Substitutions in a nanobody designed against uroporphyrin-III C-methyltransferase

The starting design was a 124-residue nanobody (VHH), modelled with all three CDR loops against uroporphyrin-III C-methyltransferase from Methanobacteriaceae. All structures and changes in binding were computed, with nothing measured at the bench.

Target sequence, possibly one domain of the enzyme: MIRIKKAYQSPAQKDGYRIMVDRVWPRGVSKQRLKMDAWLKDVAPSHDLRRWLTQNSQKWEEFKIKYKEELKDKTEFLNQILELEREKETVTLVYTSGNTEHNSAIVLKEVLDELKS

Starting nanobody: EVQLVESGGGLVQPGGSLRLSCAASGRTDGIDAMGWYRQAPGKGRELVAGIDPPDDSTGYADSVKGRFTISRDNAKNTLYLQMNSLRPEDTAVYYCAFPRFEPSGHIDVLKTYWGQGTLVTVSS

This is the structural model for those sequences.
């Protein structure tokens, strides 16, 4: 099972294996309290795409298309998440964005779920 | 590739103080966090105090807040734990820990380096 969770939410046992999928580490919380098992920054949106979203926050559907396009070149990173899911049963993709409805982890999970089917 | 050596443990009476030190050597660049853990007999290891470079944000277990202080000397790669108002329940082996994200395939996996531990005994 692949789950997503905001970094500022308290870790839970049901989270399983926790992977940080953003380039930016959350501030104001110690790394030990975040209980991350791994960091996969190379799967995160490019710097340019993150900047584009900041300037175009209303264009969520365009962001999804752009980020899915970037993920086509990141098959090895996507496969490593899927391998970890097989090994650990549950993987939680942890993100730092304040927007719980429109963030990169949602798109990443959609792509991973499509690859599993 | 990181070597950690704790010192400063010993026997102390309740209400006493001890200062633990942890000297780090080897590849100390890229350390993402530092902490002190303890393990009492028959129990698992628990986080006592943590400190996060570079802004040195700290966090403490509730059981030690106000009594223990974590600090570091970046120039000497040394981590400290000042323990005041010690109680019998603080009796444990104390370990320093240096977590670092290290490459494993296409992902950085958390690798925690541990010292050998230093025994703290608080007994009347």
């Amino acid at each position: 099972m692949i789950r997503i969770k905001k970094a500022y939410q308290s870790p839970a046992q049901k989270d399983g294996y926790r992977i940080m999928v953003d380039r930016v580490w959350p501030r104001g919380v110690s790394k030990q309290r975040l209980k991350m098992d791994a960091w996969l920054k190379d799967v995160a949106p490019s710097h340019d795409l993150r900047r584009w979203l900041t300037q175009n926050s209303q264009k969520w559907e365009e962001f999804k298309i752009k980020y899915k396009e970037e993920l086509k070149d990141k098959t090895e990173f996507l496969n490593q998440i899927l391998e970890l899911e097989r090994e650990k049963e549950t993987v939680t993709l942890v993100y730092t964005s304040g927007n719980t409805e429109h963030n990169s982890a949602i798109v990443l999970k959609e792509v991973l779920d499509e690859l599993k089917s | 590739e990181v070597q950690l050596v704790e010192s400063g443990g010993g026997l102390v009476q309740p209400g006493g103080s001890l200062r633990l030190s942890c000297a780090a050597s080897g590849r100390t660049d890229g350390i993402d966090a530092m902490g002190w853990y303890r393990q009492a007999p028959g129990k698992g290891r628990e986080l006592v105090a943590g400190i996060d470079p570079p802004d040195d944000s700290t966090g403490y277990a509730d059981s030690v807040k106000g009594r223990f202080t974590i600090s570091r000397d970046n120039a000497k790669n040394t981590l400290y734990l000042q323990m005041n108002s010690l109680r019998p329940e603080d009796t444990a082996v104390y370990y320093c820990a240096f977590p670092r994200f290290e490459p494993s395939g296409h992902i950085d996996v958390l690798k925690t380096y541990w010292g050998q531990g230093t025994l703290v005994t608080v007994s009347s």

Residues are numbered sequentially along each chain, without an antibody scheme. The binder's CDR1 and CDR2 met the target around Ser30, Lys31 and Gln32. The backbones of binder Asp32 and Met34 hydrogen-bonded to target Lys31 and Gln32, respectively, while binder Asp52 lay against target Ser30 and Lys31.

CDR3 supplied the rest. Its Phe101 rested on target Trp25, Ala38 and Trp39, and its Ile107 sat among target Ile19, Ala38, Leu40 and Gln80. Binder Asp108 and Leu110 paired backbone to backbone with target Trp39 and Asp37, and binder Ser104 and His106 reached the target helix bearing Glu76, Phe77 and Gln80. This design was the first baseline, meaning the best design so far, from which a variant was made and against which it was judged.

When p.Pro53Val was made in CDR2, predicted binding was poorer. The proline had only grazed target Lys31, and the valine made no lasting contact, but neighbouring binder Asp52 lost its hydrogen bond to the Lys31 backbone. Proline restricts the main chain, so it may have helped hold Asp52 in position.

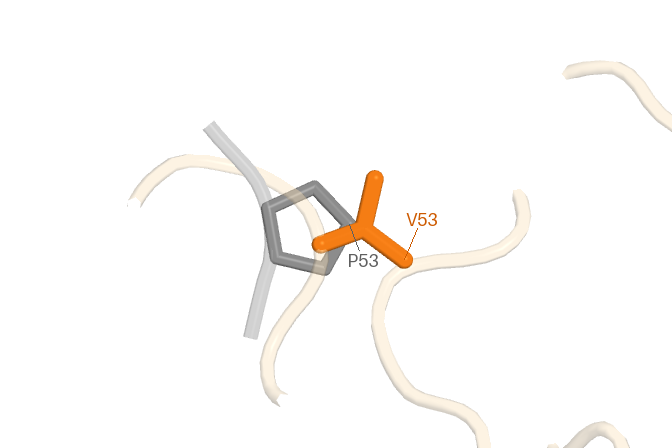
Close-up of p.Pro53Val, with the old side chain gray and the new one orange; target residues, blue in close-ups, are too distant to appear here. In every panel, a dashed line is a polar contact in that particular model; the text goes by what most predictions agree on, which may be fewer bonds.

After p.Asp55Arg, the binder showed about the same predicted affinity as the baseline. Either residue at this CDR2 position merely brushed target Arg27, which may explain why reversing the charge mattered so little. Binder Asp32 gained a salt bridge to target Lys31 without evident benefit, and the baseline was unchanged.

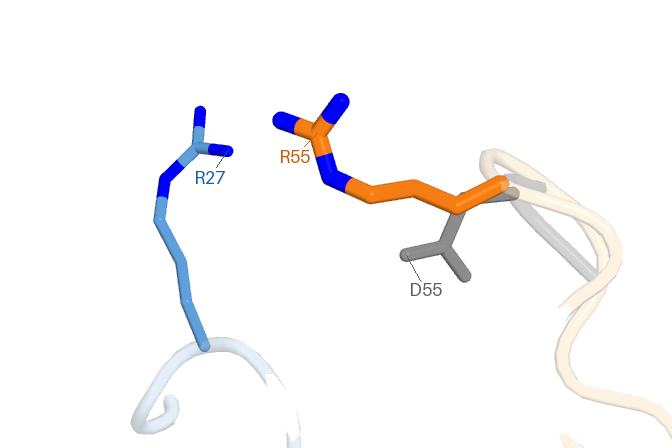
The p.Asp55Arg substitution beside target Arg27.

Modelled binding under p.Asp32Tyr and p.Asp52Gln together was impaired. Both aspartates had contacted target Lys31, and the variant could not be placed reliably on the target. Replacing acidic groups near a lysine with larger, neutral ones plausibly spoiled both charge pairing and fit, though the share of each substitution was unknown.

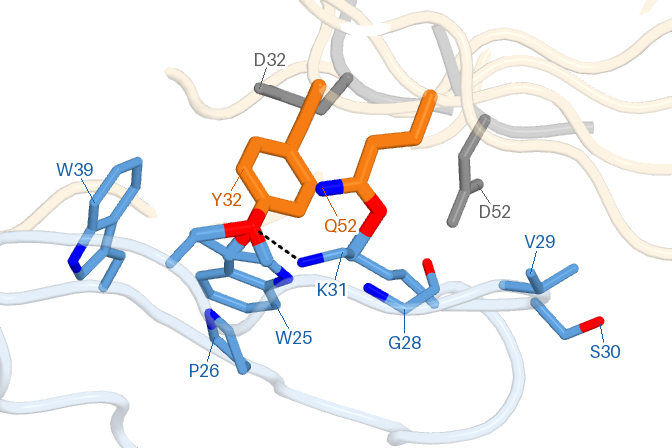
The p.Asp32Tyr and p.Asp52Gln substitutions with target Trp25, Ser30, Lys31, Trp39 and nearby residues.

Swapping in p.Leu110Asn left the nanobody a far weaker binder in the prediction. The leucine had lain against target Asp37 while their backbones hydrogen-bonded, and no dependable arrangement emerged with asparagine. The two residues are similar in size but differ in polarity; the contacts did not show why the exchange cost so much in this sequence.

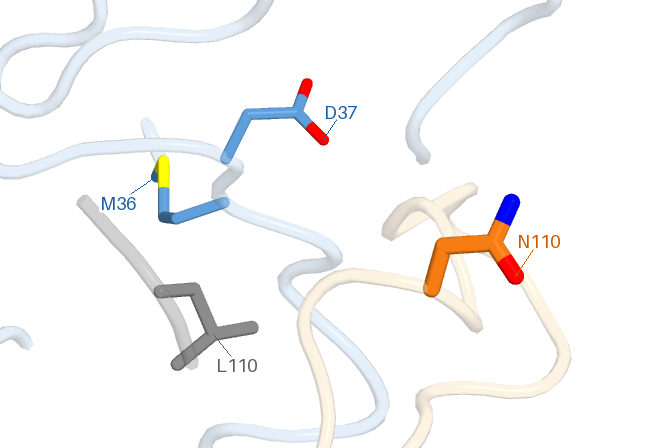
The p.Leu110Asn variant laid onto the earlier design's pose, near target Met36 and Asp37.

Edited by p.Gly50Ala and p.Phe101Tyr, the binder was expected to bind about as strongly as before. Ala50 remained at the fringe, near target Ser30 and Gln32. Tyr101 kept the ring's contacts with target Trp25, Ala38 and Trp39, and it also packed against target Met36 and hydrogen-bonded to its backbone. That bond may only have repaid the cost of taking a hydroxyl out of water. Neither substitution was kept.

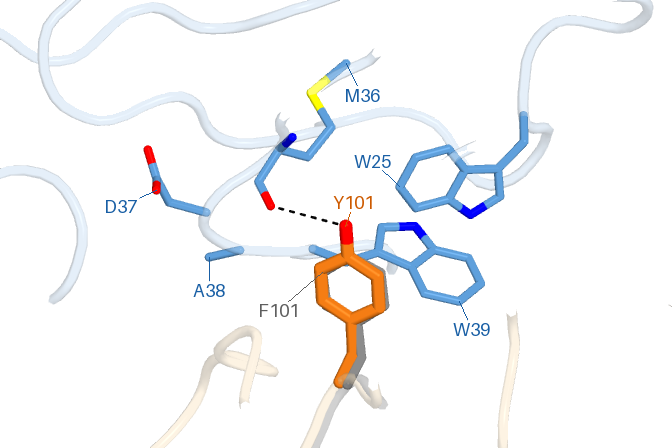
The p.Phe101Tyr substitution among target Trp25 and Met36 through Trp39.

Introducing p.His106Lys lowered the predicted affinity. Like the histidine, the lysine lay on target Glu76 and Phe77 and bonded through its backbone to Gln80, and it added a salt bridge to Glu76. These contacts did not account for the loss. Possibly a flat ring suited Phe77 better than a flexible chain, and salt bridges near solvent often contribute little.

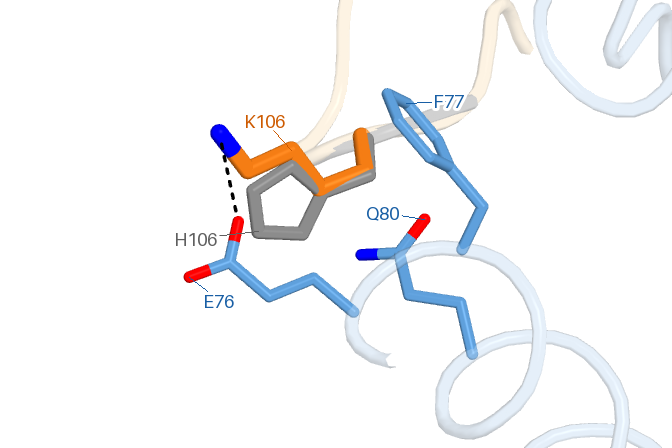
The p.His106Lys substitution against target Glu76, Phe77 and Gln80.

With p.Phe101Leu and p.His106Asn, binding was predicted to be far poorer. The pair removed the rings that had faced target Trp25 and Trp39 at one site and Phe77 at the other, and no trustworthy complex resulted. Loss of broad aromatic surfaces was a reasonable explanation, but it could not be assigned to either position.

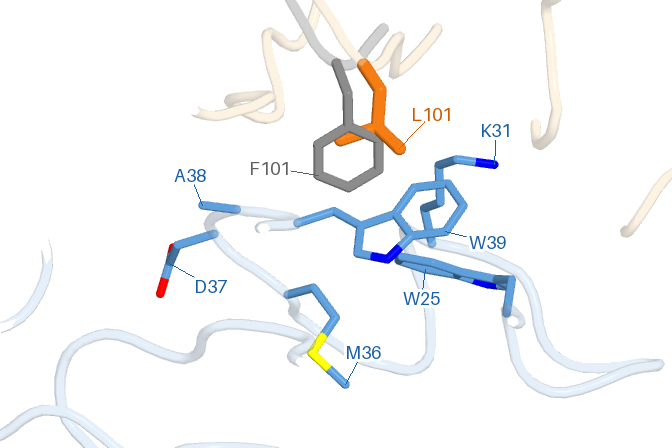
The p.Phe101Leu substitution with target Trp25, Lys31 and Met36 through Trp39.

After p.Asp32Asn and p.Asp108Trp, the binder showed a large loss in computed affinity. Asp32 had adjoined target Lys31, Asp108 had paired with target Trp39, and the variant's placement was uncertain. The missing charge near the lysine, a bulky indole crowding the backbone pairing, or both could have been responsible.

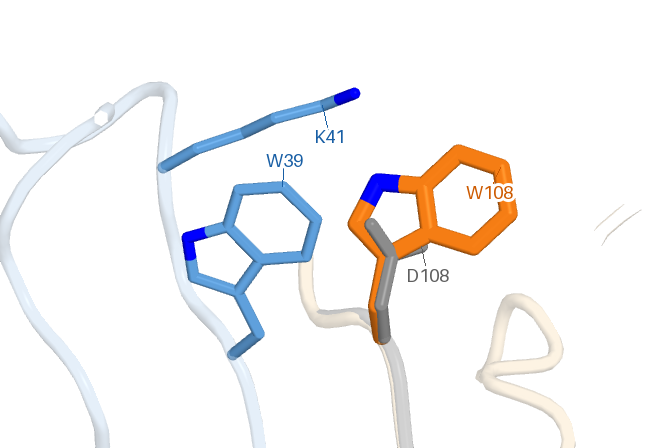
The p.Asp108Trp substitution beside target Trp39 and Lys41.

Predicted binding under p.Asp55Arg and p.Pro99Glu was improved. Binder Pro99 had scarcely reached target Gln32, whereas the longer, polar glutamate packed against it; Arg55 made no consistent contact. Since p.Asp55Arg alone had been neutral, the comparison pointed to Glu99, perhaps through its reach or a freer CDR3 backbone, although it was never tried without Arg55. Both substitutions were carried into the new baseline.

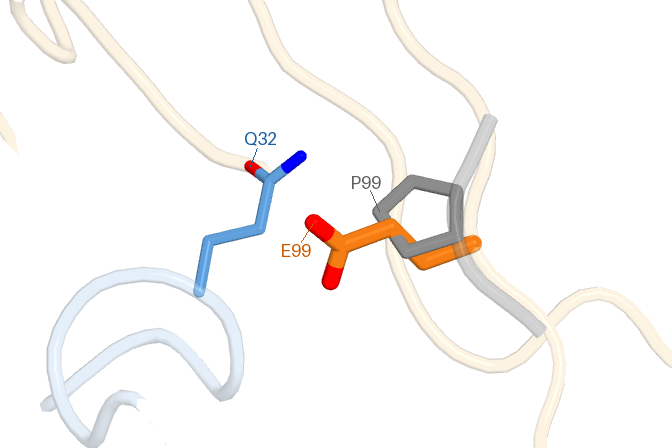
The p.Pro99Glu substitution next to target Gln32.

Swapping in p.Ala97Asn and p.His106Leu gave a weaker predicted binder. Asn97 gained a hydrogen bond to target Gln32, which alanine had hardly touched, and Leu106 still lay on target Glu76 and Phe77. However, the backbones of binder residues 104, 106 and 107 all lost the hydrogen bonds they made to target Gln80 in the baseline. That loss probably outweighed the gain, whichever substitution caused it.

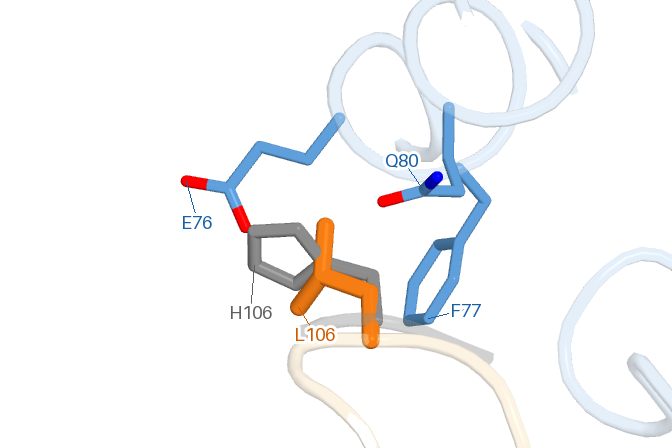
The p.His106Leu substitution with target Glu76, Phe77 and Gln80.

Edited by p.Asp32Glu, the binder was predicted to bind far less strongly. The backbone hydrogen bond to target Lys31 disappeared, and the glutamate found no stable partner. Binder Asp52 also stopped packing against target Ser30 and Lys31, although binder Arg55 gained contact with target Trp25. With the charge unchanged, the extra methylene seemed enough to disturb the fit around Lys31.

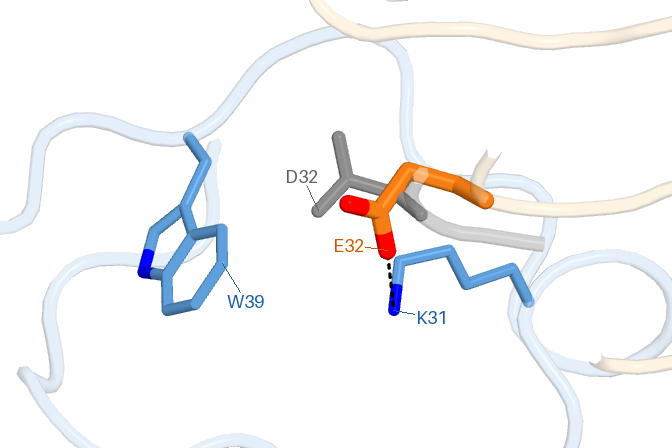
The p.Asp32Glu substitution near target Lys31 and Trp39.

Introducing p.Ala33Val and p.Ile107Arg sharply lowered the modelled affinity. Binder Ala33 had rested on target Gln32, and Ile107 had occupied the largely nonpolar patch formed by target Ile19, Ala38 and Leu40. The variant had no reliable binding position. A long, charged arginine would be expected to suit that patch badly, but crowding by the valine could also have contributed.

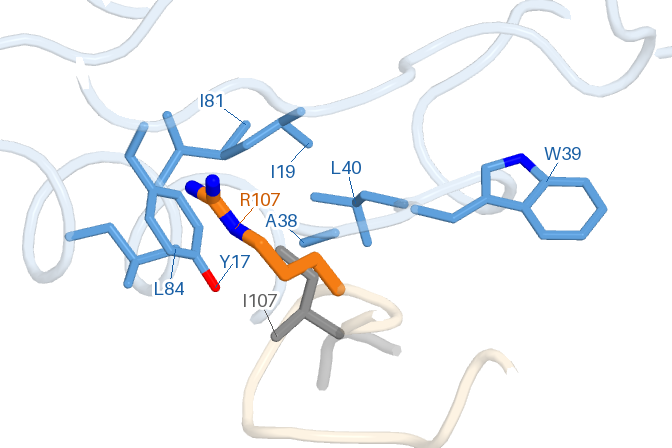
The p.Ile107Arg substitution, with the variant laid onto the earlier design's pose, among target residues including Ile19, Ala38, Leu40 and Leu84.

When p.Ser104Gly was made, computed binding was poorer. The serine's backbone had hydrogen-bonded to target Gln80, which the glycine only skimmed. Glycine has the same backbone bonding groups, so its greater flexibility may have let this part of CDR3 drift out of position.

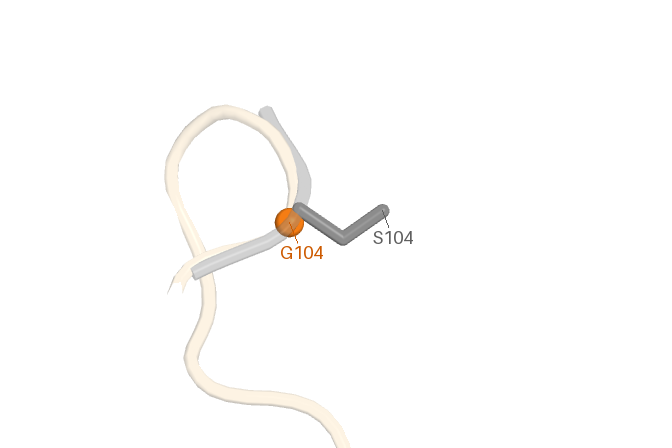
The p.Ser104Gly substitution, with no target residue near enough to draw.

After p.Gly35Leu and p.Ile107His, the binder showed a large loss in predicted affinity. Gly35 had been marginally in touch with target Gln32, and the variant could not be positioned with confidence. A polar ring may have been a poor replacement for isoleucine against target Ile19 and Leu40, or the leucine may have lacked room where glycine had been. The variant did not separate these effects.

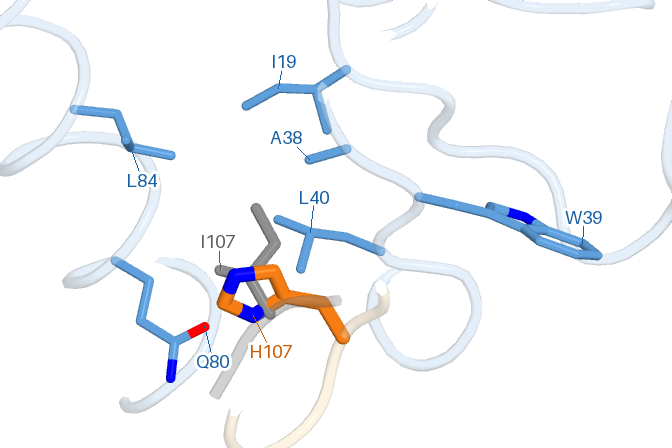
The p.Ile107His substitution among target Ile19, Ala38, Trp39, Leu40, Gln80 and Leu84.

Modelled binding under p.Gly59Ser was impaired. This CDR2 glycine had made only glancing contact with target Ser30, the serine made none that persisted, and binder Asp52 no longer packed against target Lys31. The effect therefore looked indirect, perhaps a shift in the loop to accommodate the added side chain.

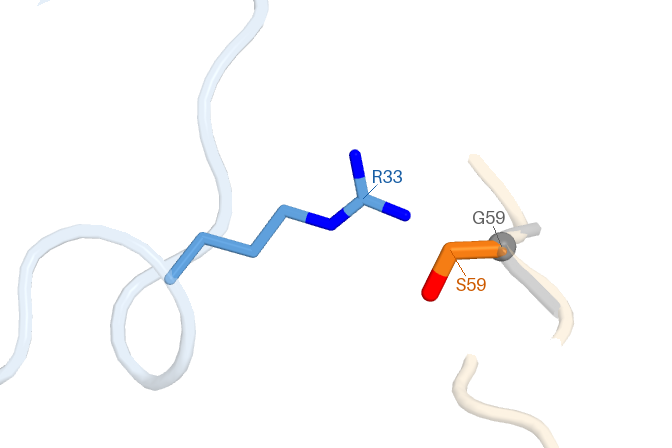
The p.Gly59Ser substitution near target Arg33, with the old binder laid onto the new pose.

Swapping p.Leu110Asn into the baseline that now held Arg55 and Glu99 made it a stronger predicted binder. Asn110 kept the leucine's packing and backbone pairing with target Asp37 and added a hydrogen bond to target Lys31, which a leucine side chain cannot form. Binder Asp32 gained a salt bridge to that lysine, and binder Ala33 moved its contact from target Gln32 to Lys31. Binder Arg55 settled against target Trp25, while Asp52 gave up its packing on the lysine.

The same substitution had been strongly unfavorable in the starting design. Its value thus depended on the changes at positions 55 and 99, one or both of which may have allowed the amide to reach Lys31. Asn110 joined the baseline.

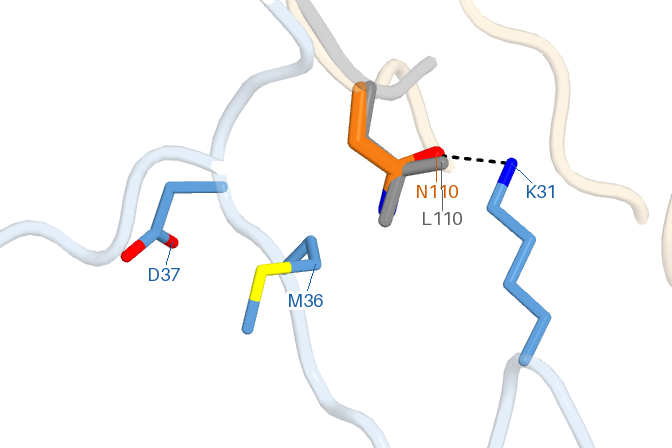
The p.Leu110Asn substitution with target Lys31, Met36 and Asp37.

Edited by p.Asp32Asn and p.Val109Ser, the binder was expected to bind much less strongly. Asp32 had formed the salt bridge to target Lys31, Val109 had lightly touched target Tyr17, Asp37 and Ala38, and the new complex was too uncertain to interpret. Neutral asparagine cannot form that bridge, and serine favors an extended backbone less than valine does, so either change could have mattered.

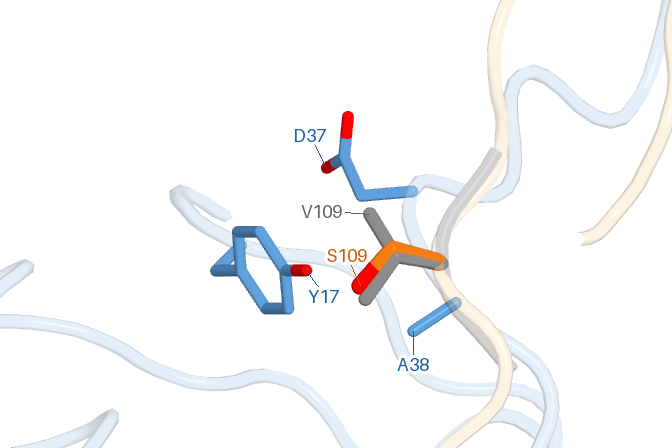
The p.Val109Ser substitution beside target Tyr17, Asp37 and Ala38.

Introducing p.Phe101Trp and p.His106Glu greatly lowered the predicted affinity. Both positions kept their target partners, and the only contact lost was the packing of binder Asn110 against target Asp37, which seemed too little to explain the drop. Repulsion between the new glutamate and target Glu76 was one possibility, and strain from the larger ring at binder position 101 was another.

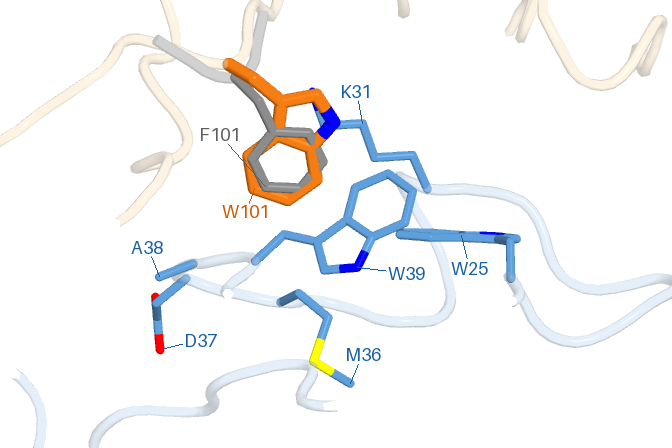
The p.Phe101Trp substitution among target Trp25, Lys31 and Met36 through Trp39.

The best design overall carried p.Asp55Arg, p.Pro99Glu and p.Leu110Asn. It was predicted to bind far better than the starting nanobody, with a confidently modelled interface that also included framework Leu47 against target Gln32.

Final nanobody: EVQLVESGGGLVQPGGSLRLSCAASGRTDGIDAMGWYRQAPGKGRELVAGIDPPRDSTGYADSVKGRFTISRDNAKNTLYLQMNSLRPEDTAVYYCAFERFEPSGHIDVNKTYWGQGTLVTVSS

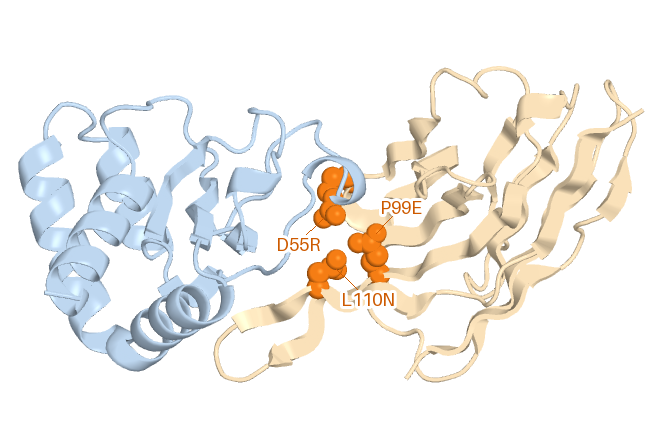
The whole final complex, with the target pale blue, the binder pale orange and the side chains that differ from the start as orange spheres.

Taken together, the predictions favored a binder whose CDR3 covered the target's nonpolar surface and paired with its backbone. Binder position 101 suited phenylalanine against target Trp25 and Trp39, with tyrosine apparently tolerated, and position 107 suited isoleucine against target Ile19, Ala38 and Leu40. Histidine fared best at position 106, beside target Glu76 and Phe77. The backbone hydrogen bonds from binder residues 104, 106 and 107 to target Gln80, and from 108 and 110 to target Trp39 and Asp37, appeared worth preserving. Around target Lys31, the predictions favored short polar side chains: aspartate at binder positions 32 and 52, and asparagine at 110 once Arg55 and Glu99 were present.

They disfavored lengthening binder Asp32, placing lysine at 106, and the substitutions tried at Pro53, Gly59 and Ser104, which probably altered loop shape. Variants that neutralized Asp32, put leucine or tryptophan at 101, added bulk at 108 or made 107 polar also fared badly, though each carried a second substitution. An added hydrogen bond or salt bridge did not reliably help, and the predicted gains came in designs that kept both the hold on target Lys31 and the CDR3 backbone bonds.